Biochemist: The target is 3-hydroxymyristoyl/3-hydroxydecanoyl-(acyl carrier protein) dehydratase from Bizionia: MIFGMTLNKMTEKSFTLPITNSAIIKELIPHREPVLLVDGLIHFEPQKAKASLTVLETNIFVENQKLSETGLLEHMAQTAALYTGYKFRSQNKPIKEGMIAAIKSASILNVPQINDTIISEVFITYEAEMLTQVSVTTSLNDTIIATATMSTVLNN

The starting nanobody, numbered sequentially along its chain, is: DVQLVESGGGLVQAGGSLRLSCAASGFTFSTVIMYWGRQAPGKGREWVSGINKKGDKTAYASSVKGRFTISRDNAKNTLYLQMNNLKPEDTALYYCARRRISVDGGIFKTYWGQGTQVTVSS

Folding the sequences together gives this model.
């Protein structure tokens, strides 16, 4: 018995929120560099989750020292994907790939700058087996900078 | 209509080089972030590299960083992937891609080309 003392700690670290380990984030969603735009899962509860992103200067979605509107919308969509991935993992269901998000509406009041950390909160507003509708609110320093309504569909 | 047409694939021995091209049409190329992806036999599609609108910021999958270089020529509406020190595990169908997002009830989609085959023999 060589590793008995570490198994429980590894399991607890893997499931303990917040999750900021990129290897664990990549177990929850299929996104990878250069398109991975979440770096933390801060909070999860039924129908609700929070995710984070710190804007790095090297990020290809950065324009003129700011995250582009396209990058911000990608982050918001990935927050919804992260909710679904964590939910499936907690239910011992396999992660389904090929999620398609449609943006039904969006309001972008501001975009974050390099080194800003944004927090996105997703709320599930409608959920069926193959279709989920969500509301996402993104904040910088507790000030709302963007909101969006999205639909996600699981691919078979 | 958006068209992405890849070329430059082929058979190469390990350690060799290839340069892929992607001719783009049907959109304003210089305003769009562009990507390369690949799909190896028996695997899902994976992202390889991305490049910003200007071409001065790039990102790479860890498996190709230091060996592959993404670039673009906005005057020619063309995306490139220079692949050096090729390995058998780089064997795949290579695609260029763009993503489209519209805020007015629009589409959130990845558009993929048809792909060009790269085969690296040992």
């Amino acid at each position: 018995m060589i590793f008995g003392m570490t198994l429980n700690k590894m399991t607890e670290k893997s499931f303990t929120l917040p999750i900021t380990n990129s290897a664990i984030i990549k177990e929850l969603i299929p996104h990878r560099e250069p398109v991975l735009l979440v770096d933390g899962l801060i909070h999860f509860e039924p129908q609700k989750a929070k995710a984070s992103l710190t804007v790095l200067e090297t990020n290809i979605f950065v324009e003129n020292q700011k995250l582009s509107e396209t990058g911000l919308l990608e982050h918001m969509a990935q927050t919804a994907a992260l909710y679904t991935g964590y939910k499936f993992r907690s239910q011992n269901k396999p992660i389904k790939e090929g999620m398609i998000a449609a943006i039904k509406s969006a309001s972008i009041l501001n975009v974050p700058q390099i080194n800003d950390t944004i927090i996105s909160e997703v709320f599930i507003t409608y959920e069926a087996e193959m279709l989920t509708q969500v509301s996402v609110t993104t904040s910088l320093n507790d000030t709302i900078i963007a909101t969006a309504t999205m639909s996600t569909v699981l691919n078979n | 209509d958006v068209q992405l047409v890849e070329s430059g694939g082929g058979l190469v021995q390990a350690g060799g080089s290839l340069r892929l091209s992607c001719a783009a049409s049907g959109f304003t190329f210089s305003t769009v972030i562009m990507y390369w992806g690949r799909q190896a036999p028996g695997k899902g599609r994976e992202w390889v590299s991305g490049i910003n609108k200007k071409g001065d910021k790039t990102a790479y999958a860890s498996s190709v960083k230091g060996r592959f270089t993404i670039s673009r020529d906005n005057a020619k509406n063309t995306l490139y992937l220079q692949m050096n020190n090729l390995k058998p595990e780089d064997t795949a169908l290579y695609y260029c891609a763009r993503r489209r997002i519209s805020v007015d009830g629009g589409i959130f989609k990845t558009y993929w080309g048809q792909g060009t085959q790269v085969t690296v023999s040992s």

All structures and outcomes here are computed predictions, with no binding measurements behind them.

What does the nanobody mutation I101V do?

Structural biologist: I101, in CDR3, rests against the target's L73, E74 and I103. With valine there, predicted binding is about the same, so the starting design remains the baseline. V101 keeps the contact with target L73 and picks up T70, but loses E74 and I103. The exchange seems to come out roughly even.

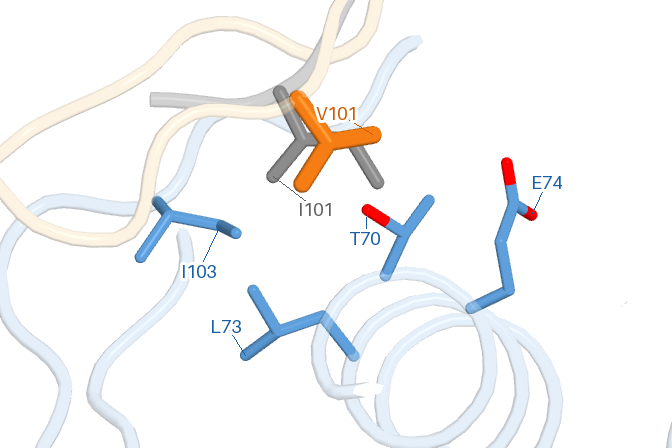
The I101V mutation, with the old side chain in gray, the new one in orange, and target residues T70, L73, E74 and I103 in blue. Only one of the repeated predictions is pictured each time, with dashes for its possible hydrogen bonds; only those that persist from model to model count as bonds in the text.

Biochemist: What about T58D+R99L?

Structural biologist: T58, in CDR2, only grazes target I60, while R99, in CDR3, forms a salt bridge with target E74. This mutant is predicted to bind far worse, and it cannot be placed reliably on the target. Leucine has no charge to pair with a glutamate, so the lost bridge is a likely cause, although T58D may contribute.

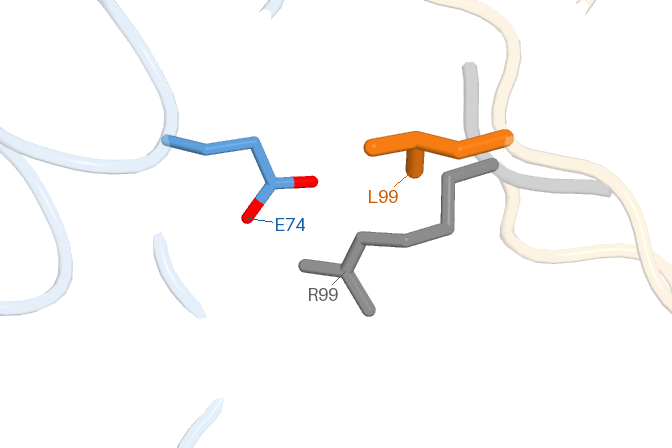
R99L beside target E74, with the mutant laid onto the baseline's pose.

Biochemist: How does Y35W+G50D fare?

Structural biologist: Y35, in CDR1, lies against the target's P34 and V35, and G50, in CDR2, brushes its P34 and I60. Predicted binding is much weaker, with no dependable arrangement of the complex. Both mutations add bulk near nonpolar loop residues, and aspartate also brings a charge that is costly to bury. Either could spoil the fit.

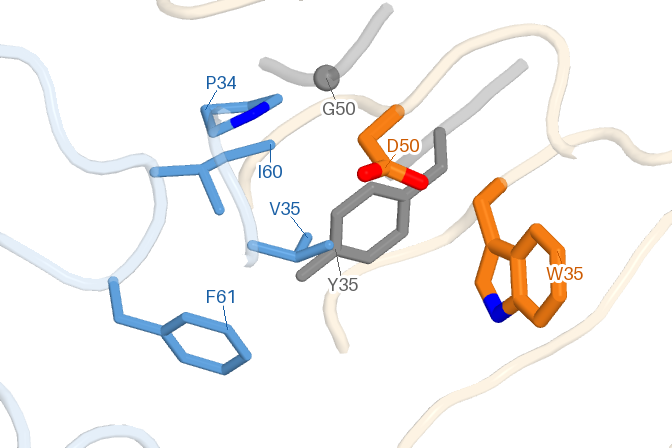
Y35W+G50D with target residues P34, V35, I60 and F61.

Biochemist: And K57Q+I101L?

Structural biologist: K57, in CDR2, hydrogen bonds to the backbone of target E57 and lies along I60 and V62. The nanobody's I101 meets target L73, E74 and I103. The predicted effect is strongly negative, and the pose is too uncertain to show new contacts. Glutamine lacks lysine's reach and charge, while leucine branches differently from isoleucine and valine, so either mutation might be responsible.

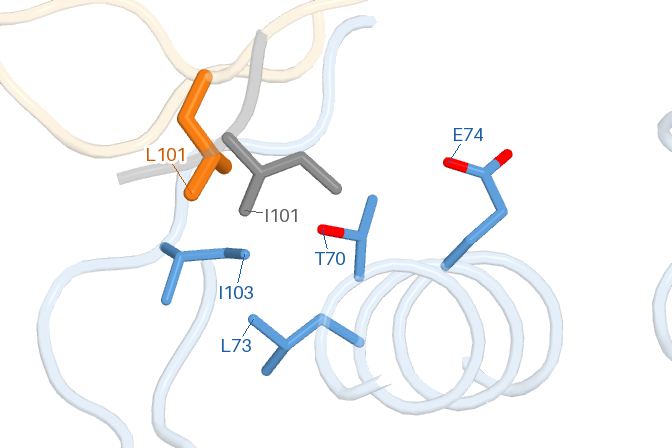
I101L among target residues T70, L73, E74 and I103.

Biochemist: What happens with I51E+N52D?

Structural biologist: Both CDR2 residues make only glancing contact with target I60. The mutant is expected to be a much weaker binder, and its position on the target is unresolved. Two new carboxylates probably sit poorly beside a hydrophobic residue in a loop that already carries the target's E57 and E63. Replacing I51 might also disturb the nanobody's own packing.

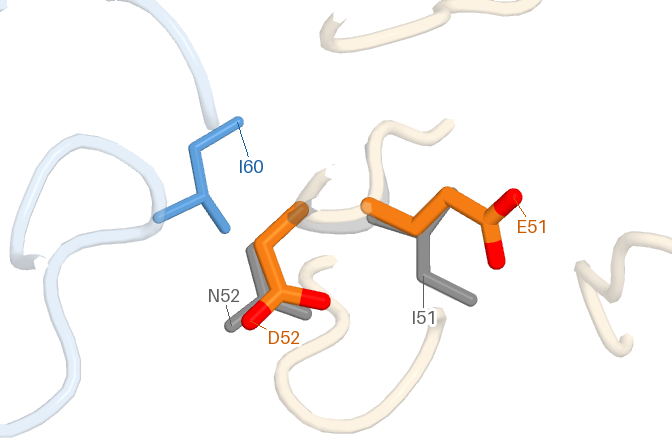
I51E+N52D next to target I60.

Biochemist: What does K57Y+T58M give?

Structural biologist: K57 has its hydrogen bond to the target's E57 backbone and its contacts with I60 and V62, while the nanobody's T58 just reaches I60. Predicted binding is far weaker, and no trustworthy pose emerges. A rigid ring may be a poor substitute for a flexible chain with a charged tip, but its effect cannot be separated from the methionine's.

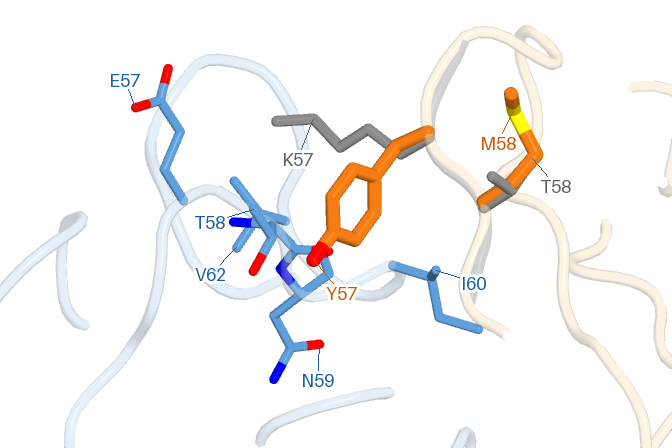
K57Y+T58M laid onto the baseline's pose, with target residues E57, T58, N59, I60 and V62.

Biochemist: How about R99K+G105Y?

Structural biologist: In CDR3, R99 pairs with target E74, and G105 skims target I103 and K104. This pair is predicted to bind much worse, again without a reliable placement. Lysine keeps the charge but is shorter than arginine and offers fewer hydrogen bonds, while tyrosine adds a large ring where there is no side chain. Both are plausible causes.

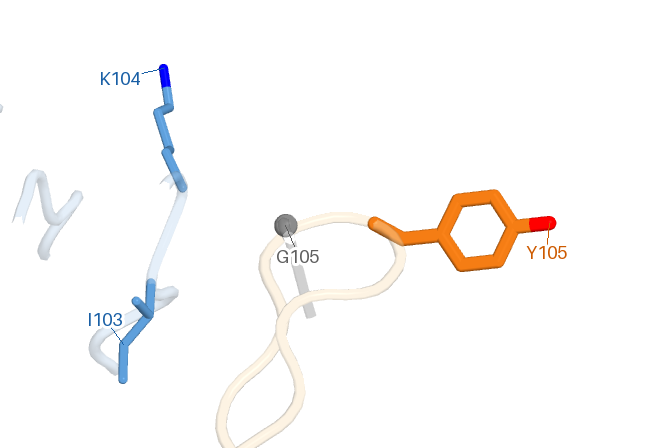
G105Y near target I103 and K104, superimposed on the baseline's pose.

Biochemist: And R99T alone?

Structural biologist: That replaces only the partner of target E74. The predicted effect is large and negative, and the complex has no convincing pose. Here the loss belongs to nanobody position 99, most likely because a short, neutral threonine cannot form the salt bridge. The leucine and lysine mutants are also consistent with a need for arginine's charge and reach together.

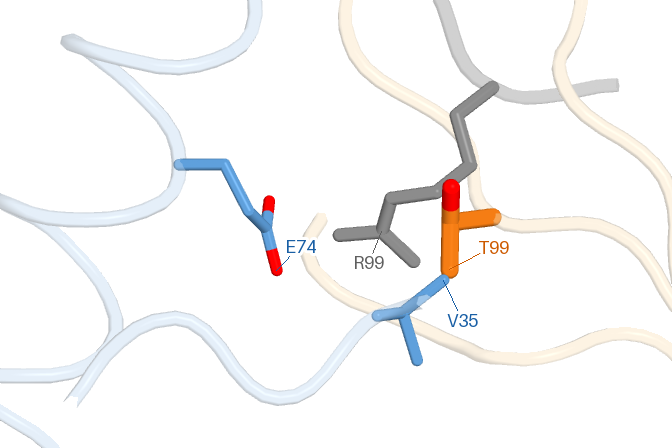
R99T with target residues V35 and E74.

Biochemist: What comes of T58M+G105W?

Structural biologist: Both sit at the fringe, the nanobody's T58 by target I60 and its G105 by target I103 and K104. The mutant is expected to be a weaker binder, so the starting design is still the baseline. With the pose uncertain, contacts cannot explain the result. Tryptophan may crowd the CDR3 loop, but T58M also appears in an earlier unfavorable pair.

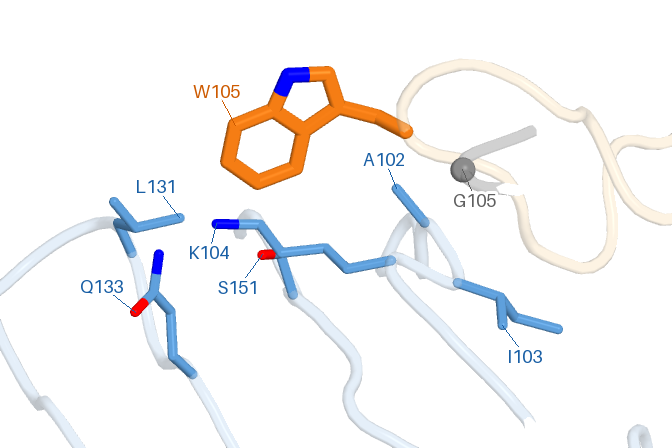
G105W laid onto the baseline's pose, with target residues including A102, I103 and K104.

Biochemist: What about F108L?

Structural biologist: F108, in CDR3, presses against the target's E74, A77, A101 and I103. With leucine, predicted binding is much stronger, and this mutant becomes the baseline. L108 touches target A101 and forms a backbone-to-backbone hydrogen bond with it, while the nanobody's V103 gains a contact with target I108. The smaller side chain probably lets CDR3 settle closer than the rigid ring allows.

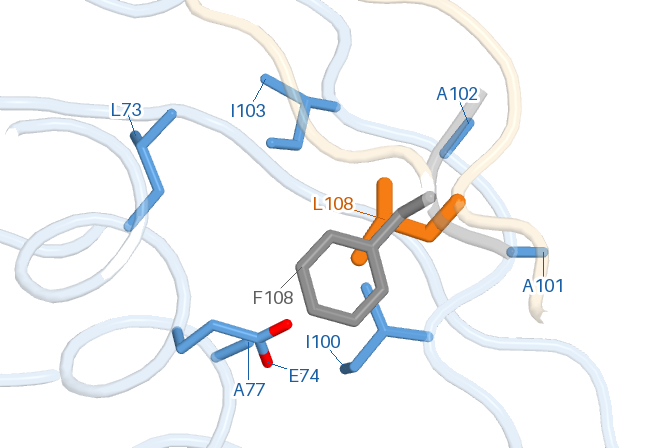
F108L amid target residues L73, E74, A77 and I100 through I103.

Biochemist: How does T31S+N52S compare with that?

Structural biologist: T31, in CDR1, has no persistent contact with the target, and N52 in this baseline leans on target I60. The predicted effect is positive, so both serines join L108 in the baseline. S31 still makes no lasting contact, and S52 still meets I60, so the contacts do not explain the gain. A smaller residue may fit more easily against I60, but neither mutation can take the credit alone.

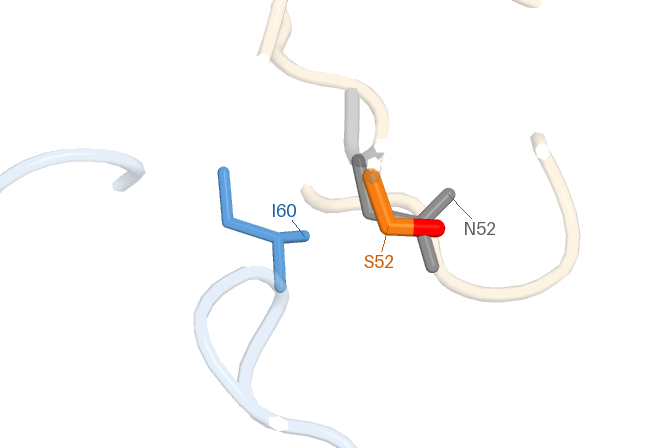
N52S beside target I60.

Biochemist: And S52N+L108F?

Structural biologist: S52 touches target I60, while L108 has its backbone bond to target A101 and now contacts A101, A102 and I103. Restoring both original residues gives far weaker predicted binding, so the baseline stands. N52 scarcely reaches I60, and F108 lies against target E74, I100 and I103 without the backbone bond. The nanobody's Y35 and W47 also lose target P34, and its I101 loses E74. That suggests a shift across the interface, in keeping with a ring that fits poorly at 108.

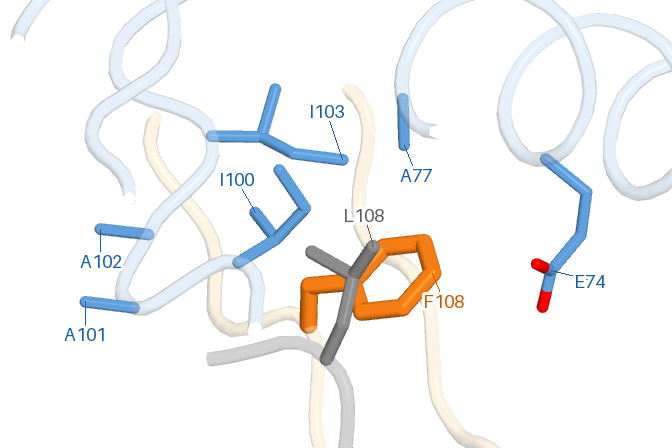
L108F with target residues E74, A77 and I100 through I103.

Biochemist: What does G106I+I107V do?

Structural biologist: In CDR3, G106 shares a backbone hydrogen bond with target I103, and I107 lightly touches target I100, A101 and A102. The mutant is predicted to bind far worse and is not kept. The hydrogen bond disappears, leaving I106 only grazing I103, and V107 grazing A101. The nanobody's I101 loses target I103, its V103 loses target I108, and its L108 trades target A102 for E74. Glycine probably permits a backbone shape that branched isoleucine resists, although I107V may play a part.

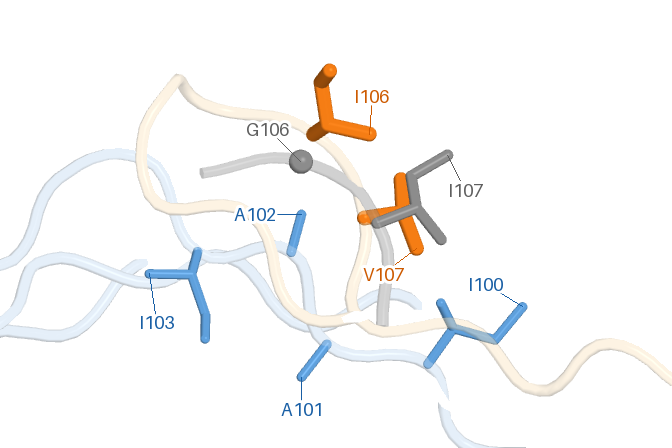
G106I+I107V alongside target residues I100, A101, A102 and I103.

Biochemist: What happens with G105Q+L108M?

Structural biologist: G105 brushes target I103, and L108 bonds to the target's A101 backbone while touching A101, A102 and I103. This mutant is expected to be a stronger binder and becomes the baseline. Q105 has no consistent target contact. M108 gives up the backbone bond but reaches the target's helix at L73, E74 and A77, keeping I103.

Elsewhere, the nanobody's framework R45 gains a backbone hydrogen bond to target H31, its V103 exchanges target I108 for S105, and its R99 comes near the like charge of target R32. Its W47 loses target V35, and its I101 loses target I103. Flexible methionine plausibly fills the space between helix and strand, though Q105 could also help by reshaping the loop.

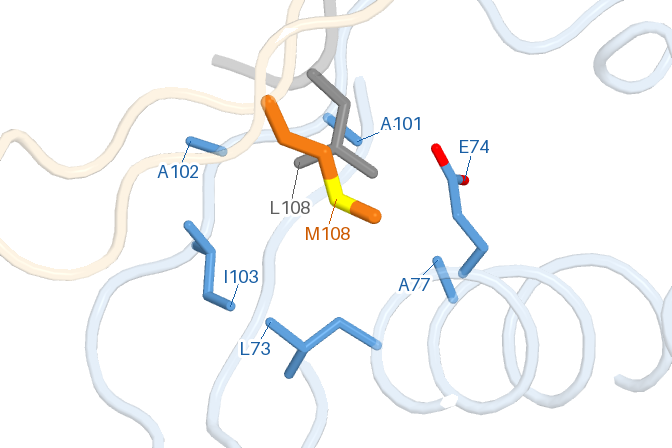
L108M with target residues L73, E74, A77, A101, A102 and I103.

Biochemist: How about K57N+M108A?

Structural biologist: K57 now rests on target I60 and V62, and M108 on target L73, E74, A77 and I103. Predicted binding is weaker, and the baseline is unchanged. N57 hydrogen bonds to the backbone of target E57 and N59 and touches the target's T58 and I60. A108 meets target I100 and I103 but no longer the helix. The bond from R45 to target H31 goes, as does R99's approach to target R32. Lost hydrophobic packing may outweigh the new hydrogen bonds, but the two mutations cannot be judged separately.

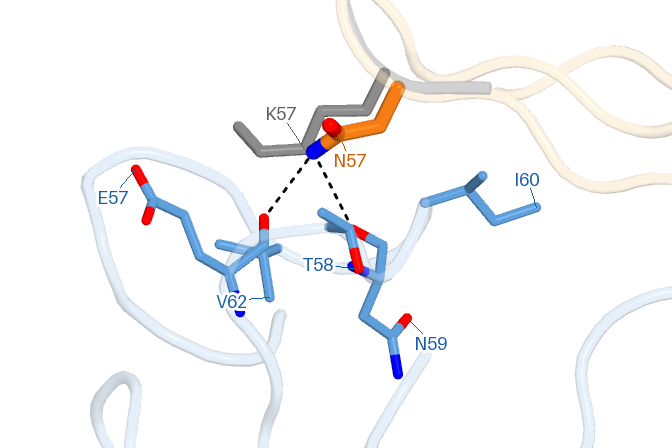
K57N with target residues E57, T58, N59, I60 and V62.

Biochemist: Which design comes out best overall?

Structural biologist: The one carrying T31S+N52S+G105Q+F108M, which is predicted to bind far better than the start and has a confidently modelled interface. Its sequence is: DVQLVESGGGLVQAGGSLRLSCAASGFTFSSVIMYWGRQAPGKGREWVSGISKKGDKTAYASSVKGRFTISRDNAKNTLYLQMNNLKPEDTALYYCARRRISVDQGIMKTYWGQGTQVTVSS

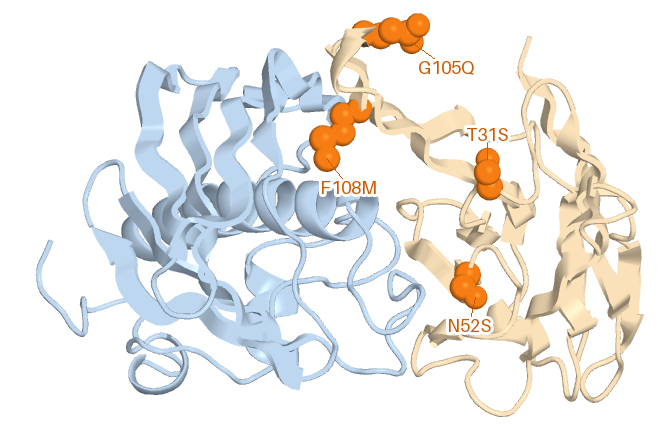
The whole final complex, with the target in pale blue, the nanobody in pale orange, and the side chains that differ from the start as orange spheres.

Biochemist: So what does this target want from a binder?

Structural biologist: In CDR3, the predictions favor arginine at 99, which in the final design forms salt bridges with target E33 and E74. They favor a medium-sized, nonaromatic hydrophobic residue at 108, methionine or leucine, near the target's helix and strand. Isoleucine or valine suits 101, against target L73, and V103 covers target S105 and A106. Glycine appears best kept at the nanobody's 106.

On the target's loops, the nanobody's I33 covers I60 and F61, its aromatic Y35 and W47 cover P34, and its K53 pairs with E63. A small S52 and a long K57 lie against target I60.

The predictions argue most directly against threonine at nanobody position 99 and phenylalanine at 108. Less certainly, because the evidence comes from paired mutations, they discourage new acidic residues in CDR2, tryptophan at 35, replacing K57, methionine at 58, large rings at 105, a branched side chain at 106 and alanine at 108.